Designing a helical minibinder against a yeast single-stranded DNA-binding protein

The target is a single-stranded DNA-binding protein from Saccharomycetales, the budding yeasts. The site is mostly β-strand surface, with aromatic, aliphatic and polar side chains mixed together and a few loop residues at its edges.

Target sequence: MFKQSIRSFSTTIKPQLAKMSLIGTIGSDLIKQTTSNGKDYLRYSIAVNSKNKGEQLTSWFNIACFNELQINFMTEYLGKGSKIFVEADVSNTNYEKSDGSKSTNLMLFQTNFEVLKYPKNESTEEAT

The starting binder has 71 residues and three helices: GEQEELEREYRSEIFDLAFEFIYLVMNGMMTIKAARKIYRMAKALNSKLPEDDDNFLVLKVDFDKFMRENQ

Computed backbone of the complex, before any changes:
Amino acid sequence: MFKQSIRSFSTTIKPQLAKMSLIGTIGSDLIKQTTSNGKDYLRYSIAVNSKNKGEQLTSWFNIACFNELQINFMTEYLGKGSKIFVEADVSNTNYEKSDGSKSTNLMLFQTNFEVLKYPKNESTEEAT
Amino acid sequence: GEQEELEREYRSEIFDLAFEFIYLVMNGMMTIKAARKIYRMAKALNSKLPEDDDNFLVLKVDFDKFMRENQ
């Protein structure tokens, strides 16, 4: 009797998970900064375009990276206009604005990335 | 001009502190002492902004939650 495999699906579900994957274009300069306790971090914006039948929609996301190797690579080789794939942990804070309206703040914490298109610069002189 | 640029910088710094705060909490690295330090830094920056500026509220919500759960 091999019905044990059905039961295992329910036991592989993690207690809680909030992750996001994005493909988009970096929209801000990549400048390494220092946290209040001296740790390096990088905060940047990424633009994600989508099409909704006849209309272009751009969504902007704020991403922070605290991974030293990823920060060093990105600040050295990437910049505004770079196209990347990024994976992030998600935090969404619900709050009430001073005018009484409700709002949310979505924060993304980069865990991984991949370069899809390097920024176009230098190559204006690509005589080769 | 210059005053608007300073306020933009203050808002950005408050937002950076909110990212740092949440990062530390999510990774189980936050302490009551560090949380108070980050909160005081952000509050000092917020005092330089107009009173109707909502930029600090994200950090305040996350700080209040952490303190309730860890005192």

All structures and binding outcomes here are computed, and none has been checked by experiment.

At the start, binder helix 1 lies across target Tyr41, Arg43, Met107 and Phe109. Helix 2 reaches the target's Ser36 loop, and helix 3 rests on target Thr93, Tyr95 and Lys97. Swaps always refer to the binder. Each mutant is built on and compared with the current lead, initially this starting design.

The mutant p.Glu20Asp + p.Ile22Leu is predicted to impair binding. Binder Glu20 hydrogen-bonds to both the side chain and backbone of target Ser36, whereas the shorter Asp bonds to Thr35 and Asn37. Leu22 keeps Ile's contacts with target Met107 and Phe109, but binder Ser12 loses its hydrogen bond to target Arg43 and nearby packing thins. Either swap could be unsettling helix 1.

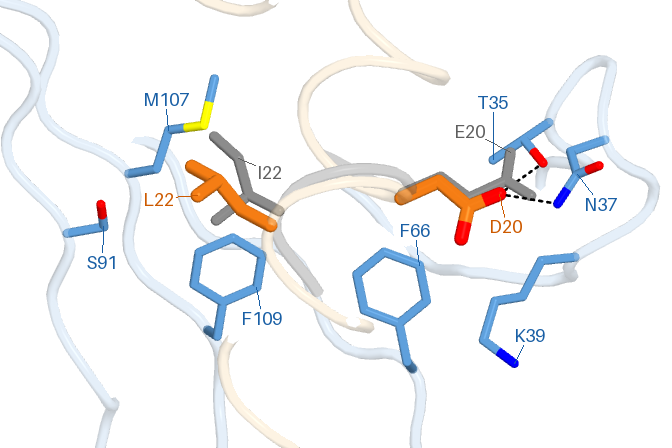
Swaps p.Glu20Asp + p.Ile22Leu near target Thr35, Asn37, Met107 and Phe109, with old side chains gray, new ones orange and target residues blue. Throughout, dashed lines are the polar contacts of just the one model drawn; the description keeps to bonds found in a majority of the models.

A predicted loss also follows p.Asp16Asn + p.Tyr23Gln. Asn16 hydrogen-bonds to target Gln33, Tyr41 and Arg43, but it cannot form Asp's salt bridge with Arg43. Gln23 still touches target Phe66 and Phe109 while losing Lys39. The missing charge, the missing aromatic ring or both may be responsible.

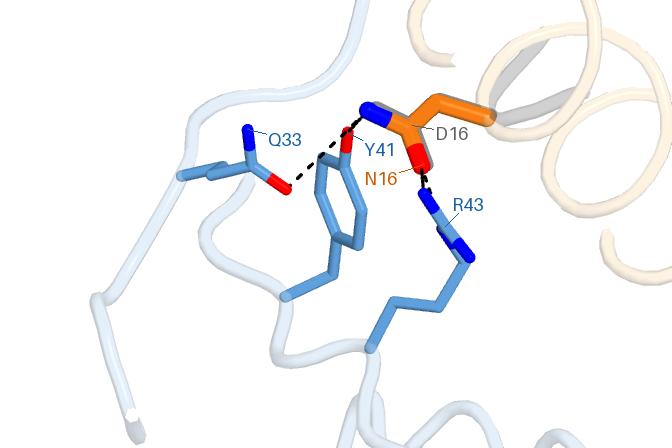
Swap p.Asp16Asn with target Gln33, Tyr41 and Arg43.

The pair p.Ala18Glu + p.Glu20Leu is predicted to be strongly deleterious. The model cannot place this mutant reliably, so only the old contacts offer clues. Leu cannot make Glu20's hydrogen bonds to the target loop, and Glu18 puts a charge where Ala just grazes the nonpolar target Met107.

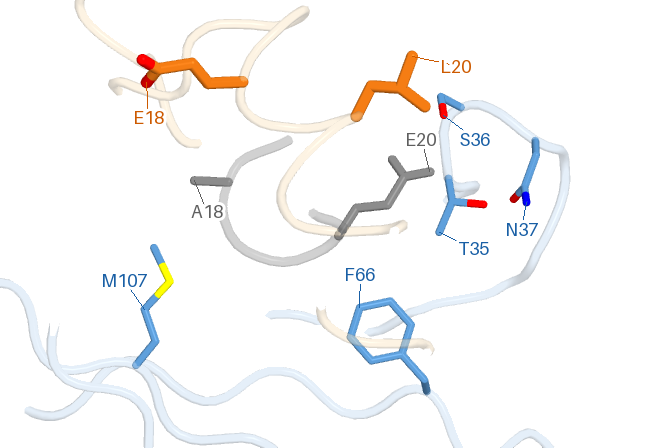
Swaps p.Ala18Glu + p.Glu20Leu overlaid on the earlier pose, with target Ser36, Asn37 and Met107.

With p.Glu20Gln + p.Lys37Arg, the result is a predicted loss. Gln20 rests against target Thr35 without bonding to Ser36. On helix 2, Arg37 finds no stable contact in place of Lys37's bond to the Ser36 backbone. These chemically mild swaps seem to loosen the hold on that loop from both helices.

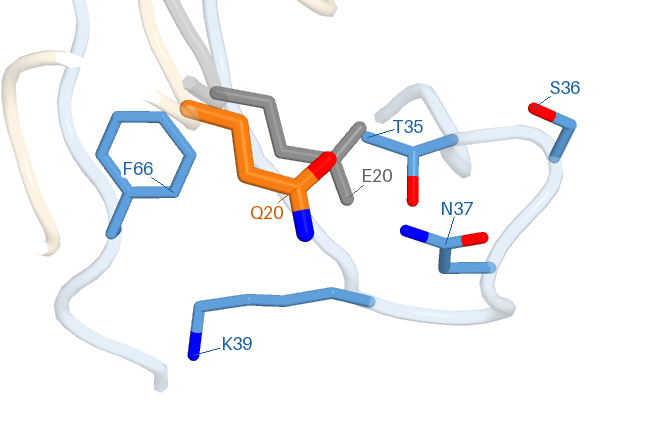
Swap p.Glu20Gln beside target Thr35, Ser36 and Asn37.

Combining p.Leu17Met + p.Met26Arg is predicted to impair binding severely. No dependable pose emerges. Binder Leu17 only brushes target Ser36, while Met26 lies against target Phe109. A charged Arg may suit that hydrophobic contact poorly, although its effect cannot be separated from that of Met17.

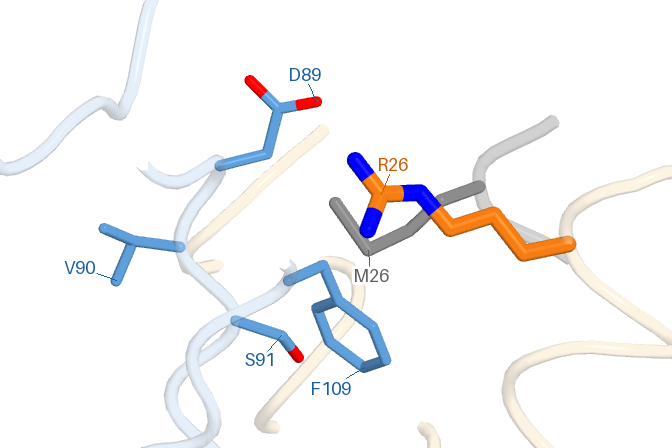
Swap p.Met26Arg overlaid on the earlier pose, near target Asp89, Ser91 and Phe109.

The mutant p.Glu20Lys + p.Val61Ala is predicted to be deleterious. Lys20 reverses the charge and keeps only the contact with target Thr35. On helix 3, the smaller Ala61 still touches target Tyr95 but no longer reaches Thr93. Binder Leu57 picks up target Ser98, which apparently does not compensate.

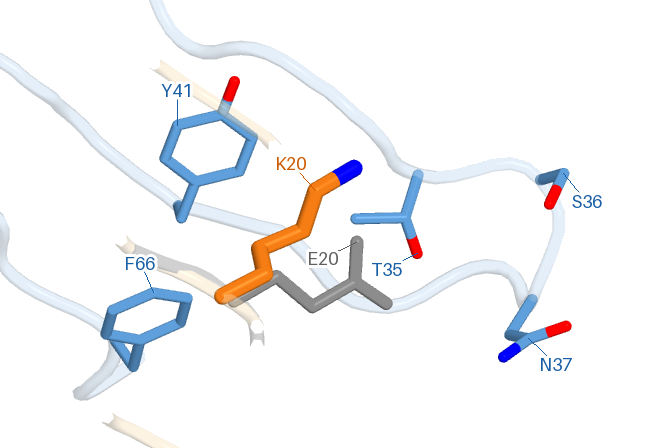
Swap p.Glu20Lys near target Thr35, Ser36 and Asn37.

For p.Phe15Met + p.Ile38Leu, the outcome is a predicted gain. Met15 keeps Phe's contact with target Arg43 but gives up Asn62 and Met107, and Leu38, like Ile, hardly reaches Ser36. Meanwhile, binder Phe19 gains contact with target Tyr41. A flexible Met may let helix 1 settle better, but the contacts do not clearly explain the gain. This becomes the current lead, with both swaps carried forward.

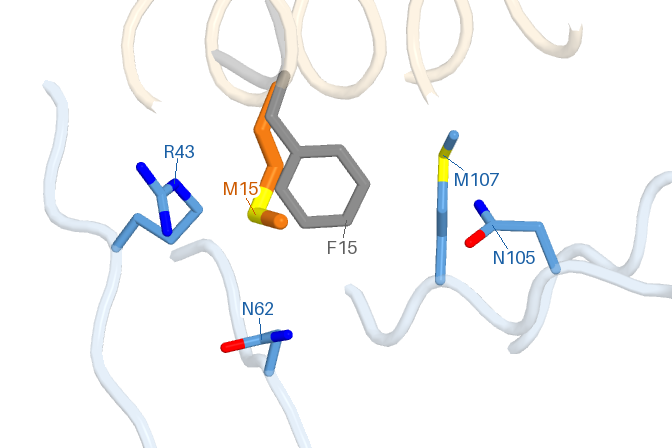
Swap p.Phe15Met with target Arg43, Asn62 and Met107.

A large predicted loss comes with p.Asp16Trp + p.Glu20Tyr. The binder's position becomes uncertain. Bulky aromatics replace the acids that engage target Tyr41, Arg43 and Ser36, so lost polar pairing and crowding are both plausible causes.

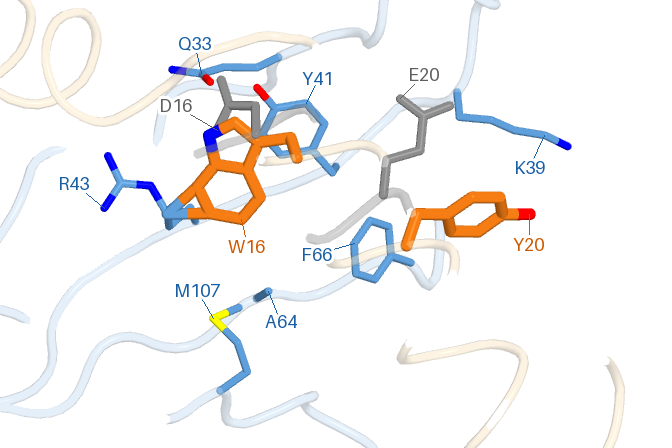
Swaps p.Asp16Trp + p.Glu20Tyr among target Gln33, Tyr41, Arg43 and Phe66.

The pair p.Glu20Asp + p.Leu38Ile is predicted to impair binding sharply. The binder shifts on the target, and neither new residue holds a lasting contact. Binder Phe19 loses target Tyr41, and binder Met41 loses Ser36. Asp20 has now failed alongside different partners, suggesting that Glu's reach matters, though restoring Ile38 may also contribute.

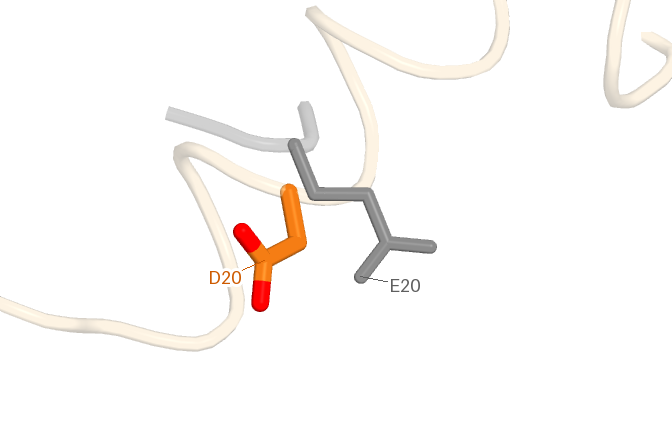
Swap p.Glu20Asp, with the old binder overlaid on the new pose and no target residue near enough to draw.

Introducing p.Glu20Ala + p.Asp54Gln gives a large predicted loss. The model settles on no trustworthy arrangement. Ala20 has no side-chain group to bond with the target loop. In the current lead, binder Asp54 touches and hydrogen-bonds to target Tyr95, so this mutant may disturb both helix 1 and helix 3.

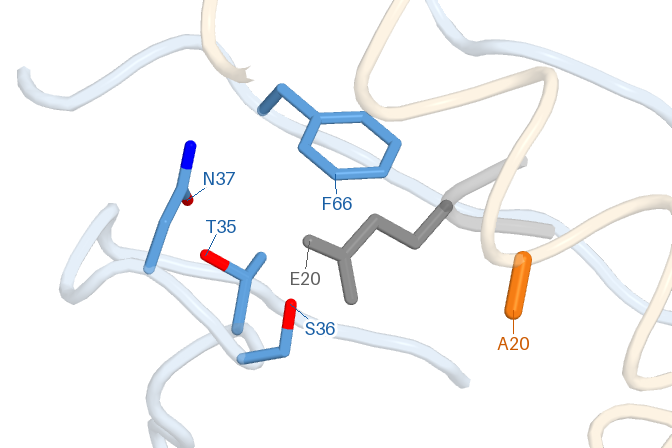
Swap p.Glu20Ala overlaid on the earlier pose, beside target Thr35, Ser36 and Asn37.

The mutant p.Asp54Glu + p.Leu57Gly is predicted to be highly deleterious. It too lacks a reliable pose. Gly removes the side chain with which binder Leu57 leans on target Tyr95 and Lys97, and it tends to destabilize helices. Glu54 keeps the charge but may be too long for Asp's bond to Tyr95.

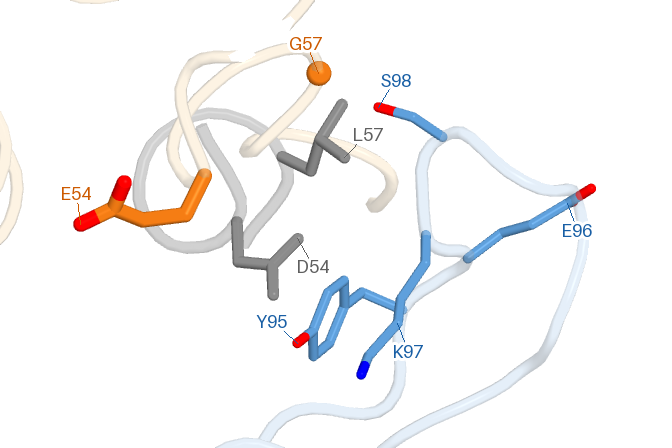
Swaps p.Asp54Glu + p.Leu57Gly overlaid on the earlier pose, along target Tyr95, Glu96, Lys97 and Ser98.

Making p.Glu20Tyr + p.Leu57Ile is predicted to impair binding greatly. Placement is again unresolved. Tyr20 recurs from an earlier heavy loss, which makes it a suspect, but the β-branched Ile57 could also fit target Tyr95 and Lys97 less well than Leu.

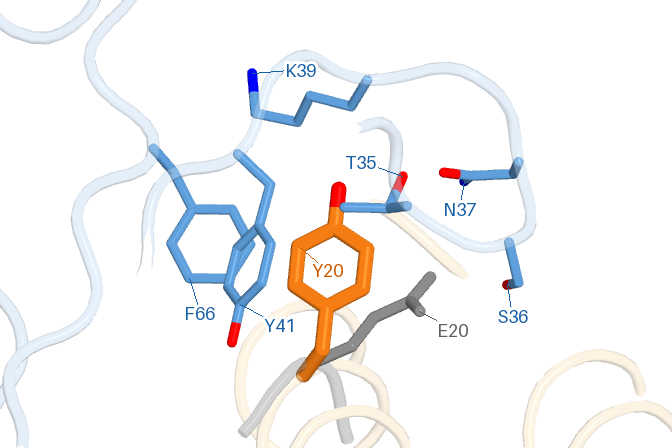
Swap p.Glu20Tyr overlaid on the earlier pose, near target Ser36, Asn37 and Tyr41.

With p.Leu38Thr + p.Asp54Val, there is a steep predicted loss. No convincing complex is found. Val54 cannot reproduce Asp's side-chain hydrogen bond to target Tyr95. Binder Leu38 scarcely meets the target, so any harm from the polar, β-branched Thr probably acts through the binder's own fold.

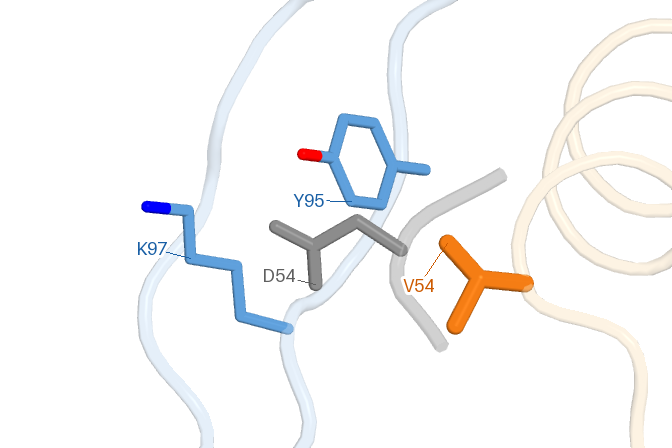
Swap p.Asp54Val overlaid on the earlier pose, next to target Tyr95 and Lys97.

The pair p.Lys37Arg + p.Asp62His is predicted to improve binding. Lys37 only skims target Ser36 in the current lead, whereas Arg37 hydrogen-bonds to it. His62 preserves Asp's hydrogen bond to target Thr93. Arg37 found no stable contact when paired with Gln20, so it may depend on Glu20 or other surroundings, and His62 could share the credit. Both swaps are carried into the new current lead.

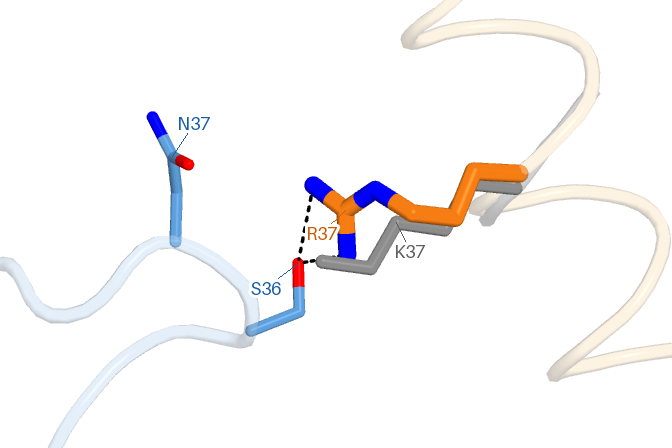
Swap p.Lys37Arg with target Ser36 and Asn37.

The mutant p.Phe19Asn + p.His62Gln is predicted to be neutral. Binder Phe19 touches target Tyr41, Arg43, Asn62, Ala64, Met107 and Phe109, yet Asn19 gets by with Tyr41 and Phe66. Gln62 keeps the bond to target Thr93. Binder Glu20 trades its bonds to target Ser36 for Thr35 and Asn37, which may compensate, though the contacts do not fully explain why so much packing is dispensable. The current lead stays.

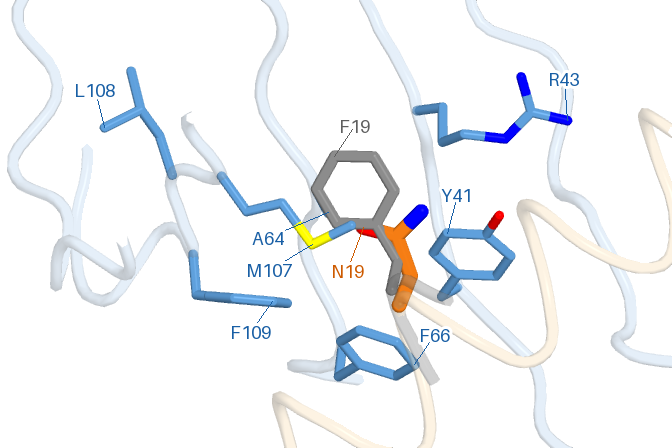
Swap p.Phe19Asn among target Tyr41, Arg43, Phe66, Met107 and Phe109.

For p.Ala44Ser + p.Glu51Thr, predicted binding is essentially unchanged. Binder position 44 has no persistent target contact with either residue, and loop position 51 remains at the fringe of target Ser98. Helix 1 gains some contacts and loses others, apparently a fair trade. Neither swap is kept.

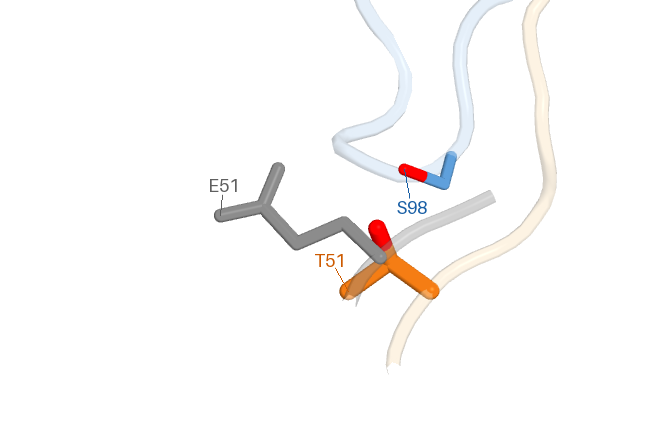
Swap p.Glu51Thr near target Ser98.

The best design overall carries p.Phe15Met + p.Lys37Arg + p.Ile38Leu + p.Asp62His. It is a large predicted gain over the start, and its interface is modelled with confidence.

Final sequence: GEQEELEREYRSEIMDLAFEFIYLVMNGMMTIKAARRLYRMAKALNSKLPEDDDNFLVLKVHFDKFMRENQ

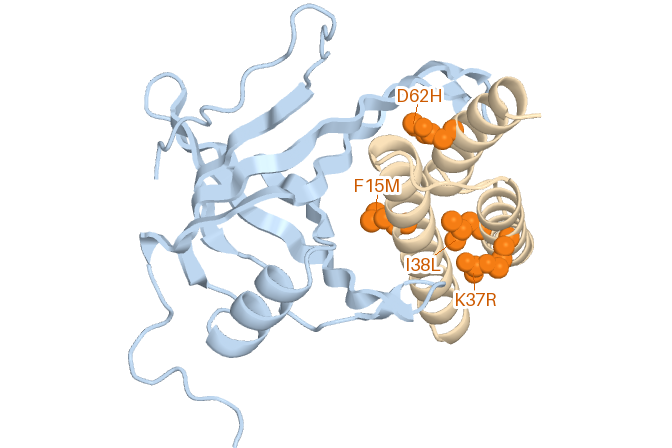
The final complex, with the target pale blue, the binder pale orange and side chains that differ from the start shown as orange spheres.

So what does this target want? Because the swaps come in pairs, single-position preferences are inferences. On binder helix 1, the predictions most consistently favor Glu20 facing the target's Thr35 to Asn37 stretch: every mutant replacing it fares worse, whether the substitute is shorter, neutral, positive or aromatic. They also favor an acidic Asp16 against target Tyr41 and Arg43, Met15 beside Arg43, and Ile22, Tyr23 and Met26 covering the hydrophobic patch around target Phe109. Binder Phe19 packs broadly but appears replaceable, at least by Asn alongside Gln62.

On helix 2, the predictions favor Arg37 bonding to target Ser36, with Leu at 38. On helix 3, they favor Asp54 bonding to target Tyr95, nonpolar Leu57, Val58 and Val61 along that strand, and a hydrogen-bonding residue such as His or Gln at 62 for target Thr93. They argue against new charges at binder positions 18 and 26, bulky aromatics in place of the helix 1 acids, β-branched residues at 38, and shrinking the side chains that cover target Tyr95.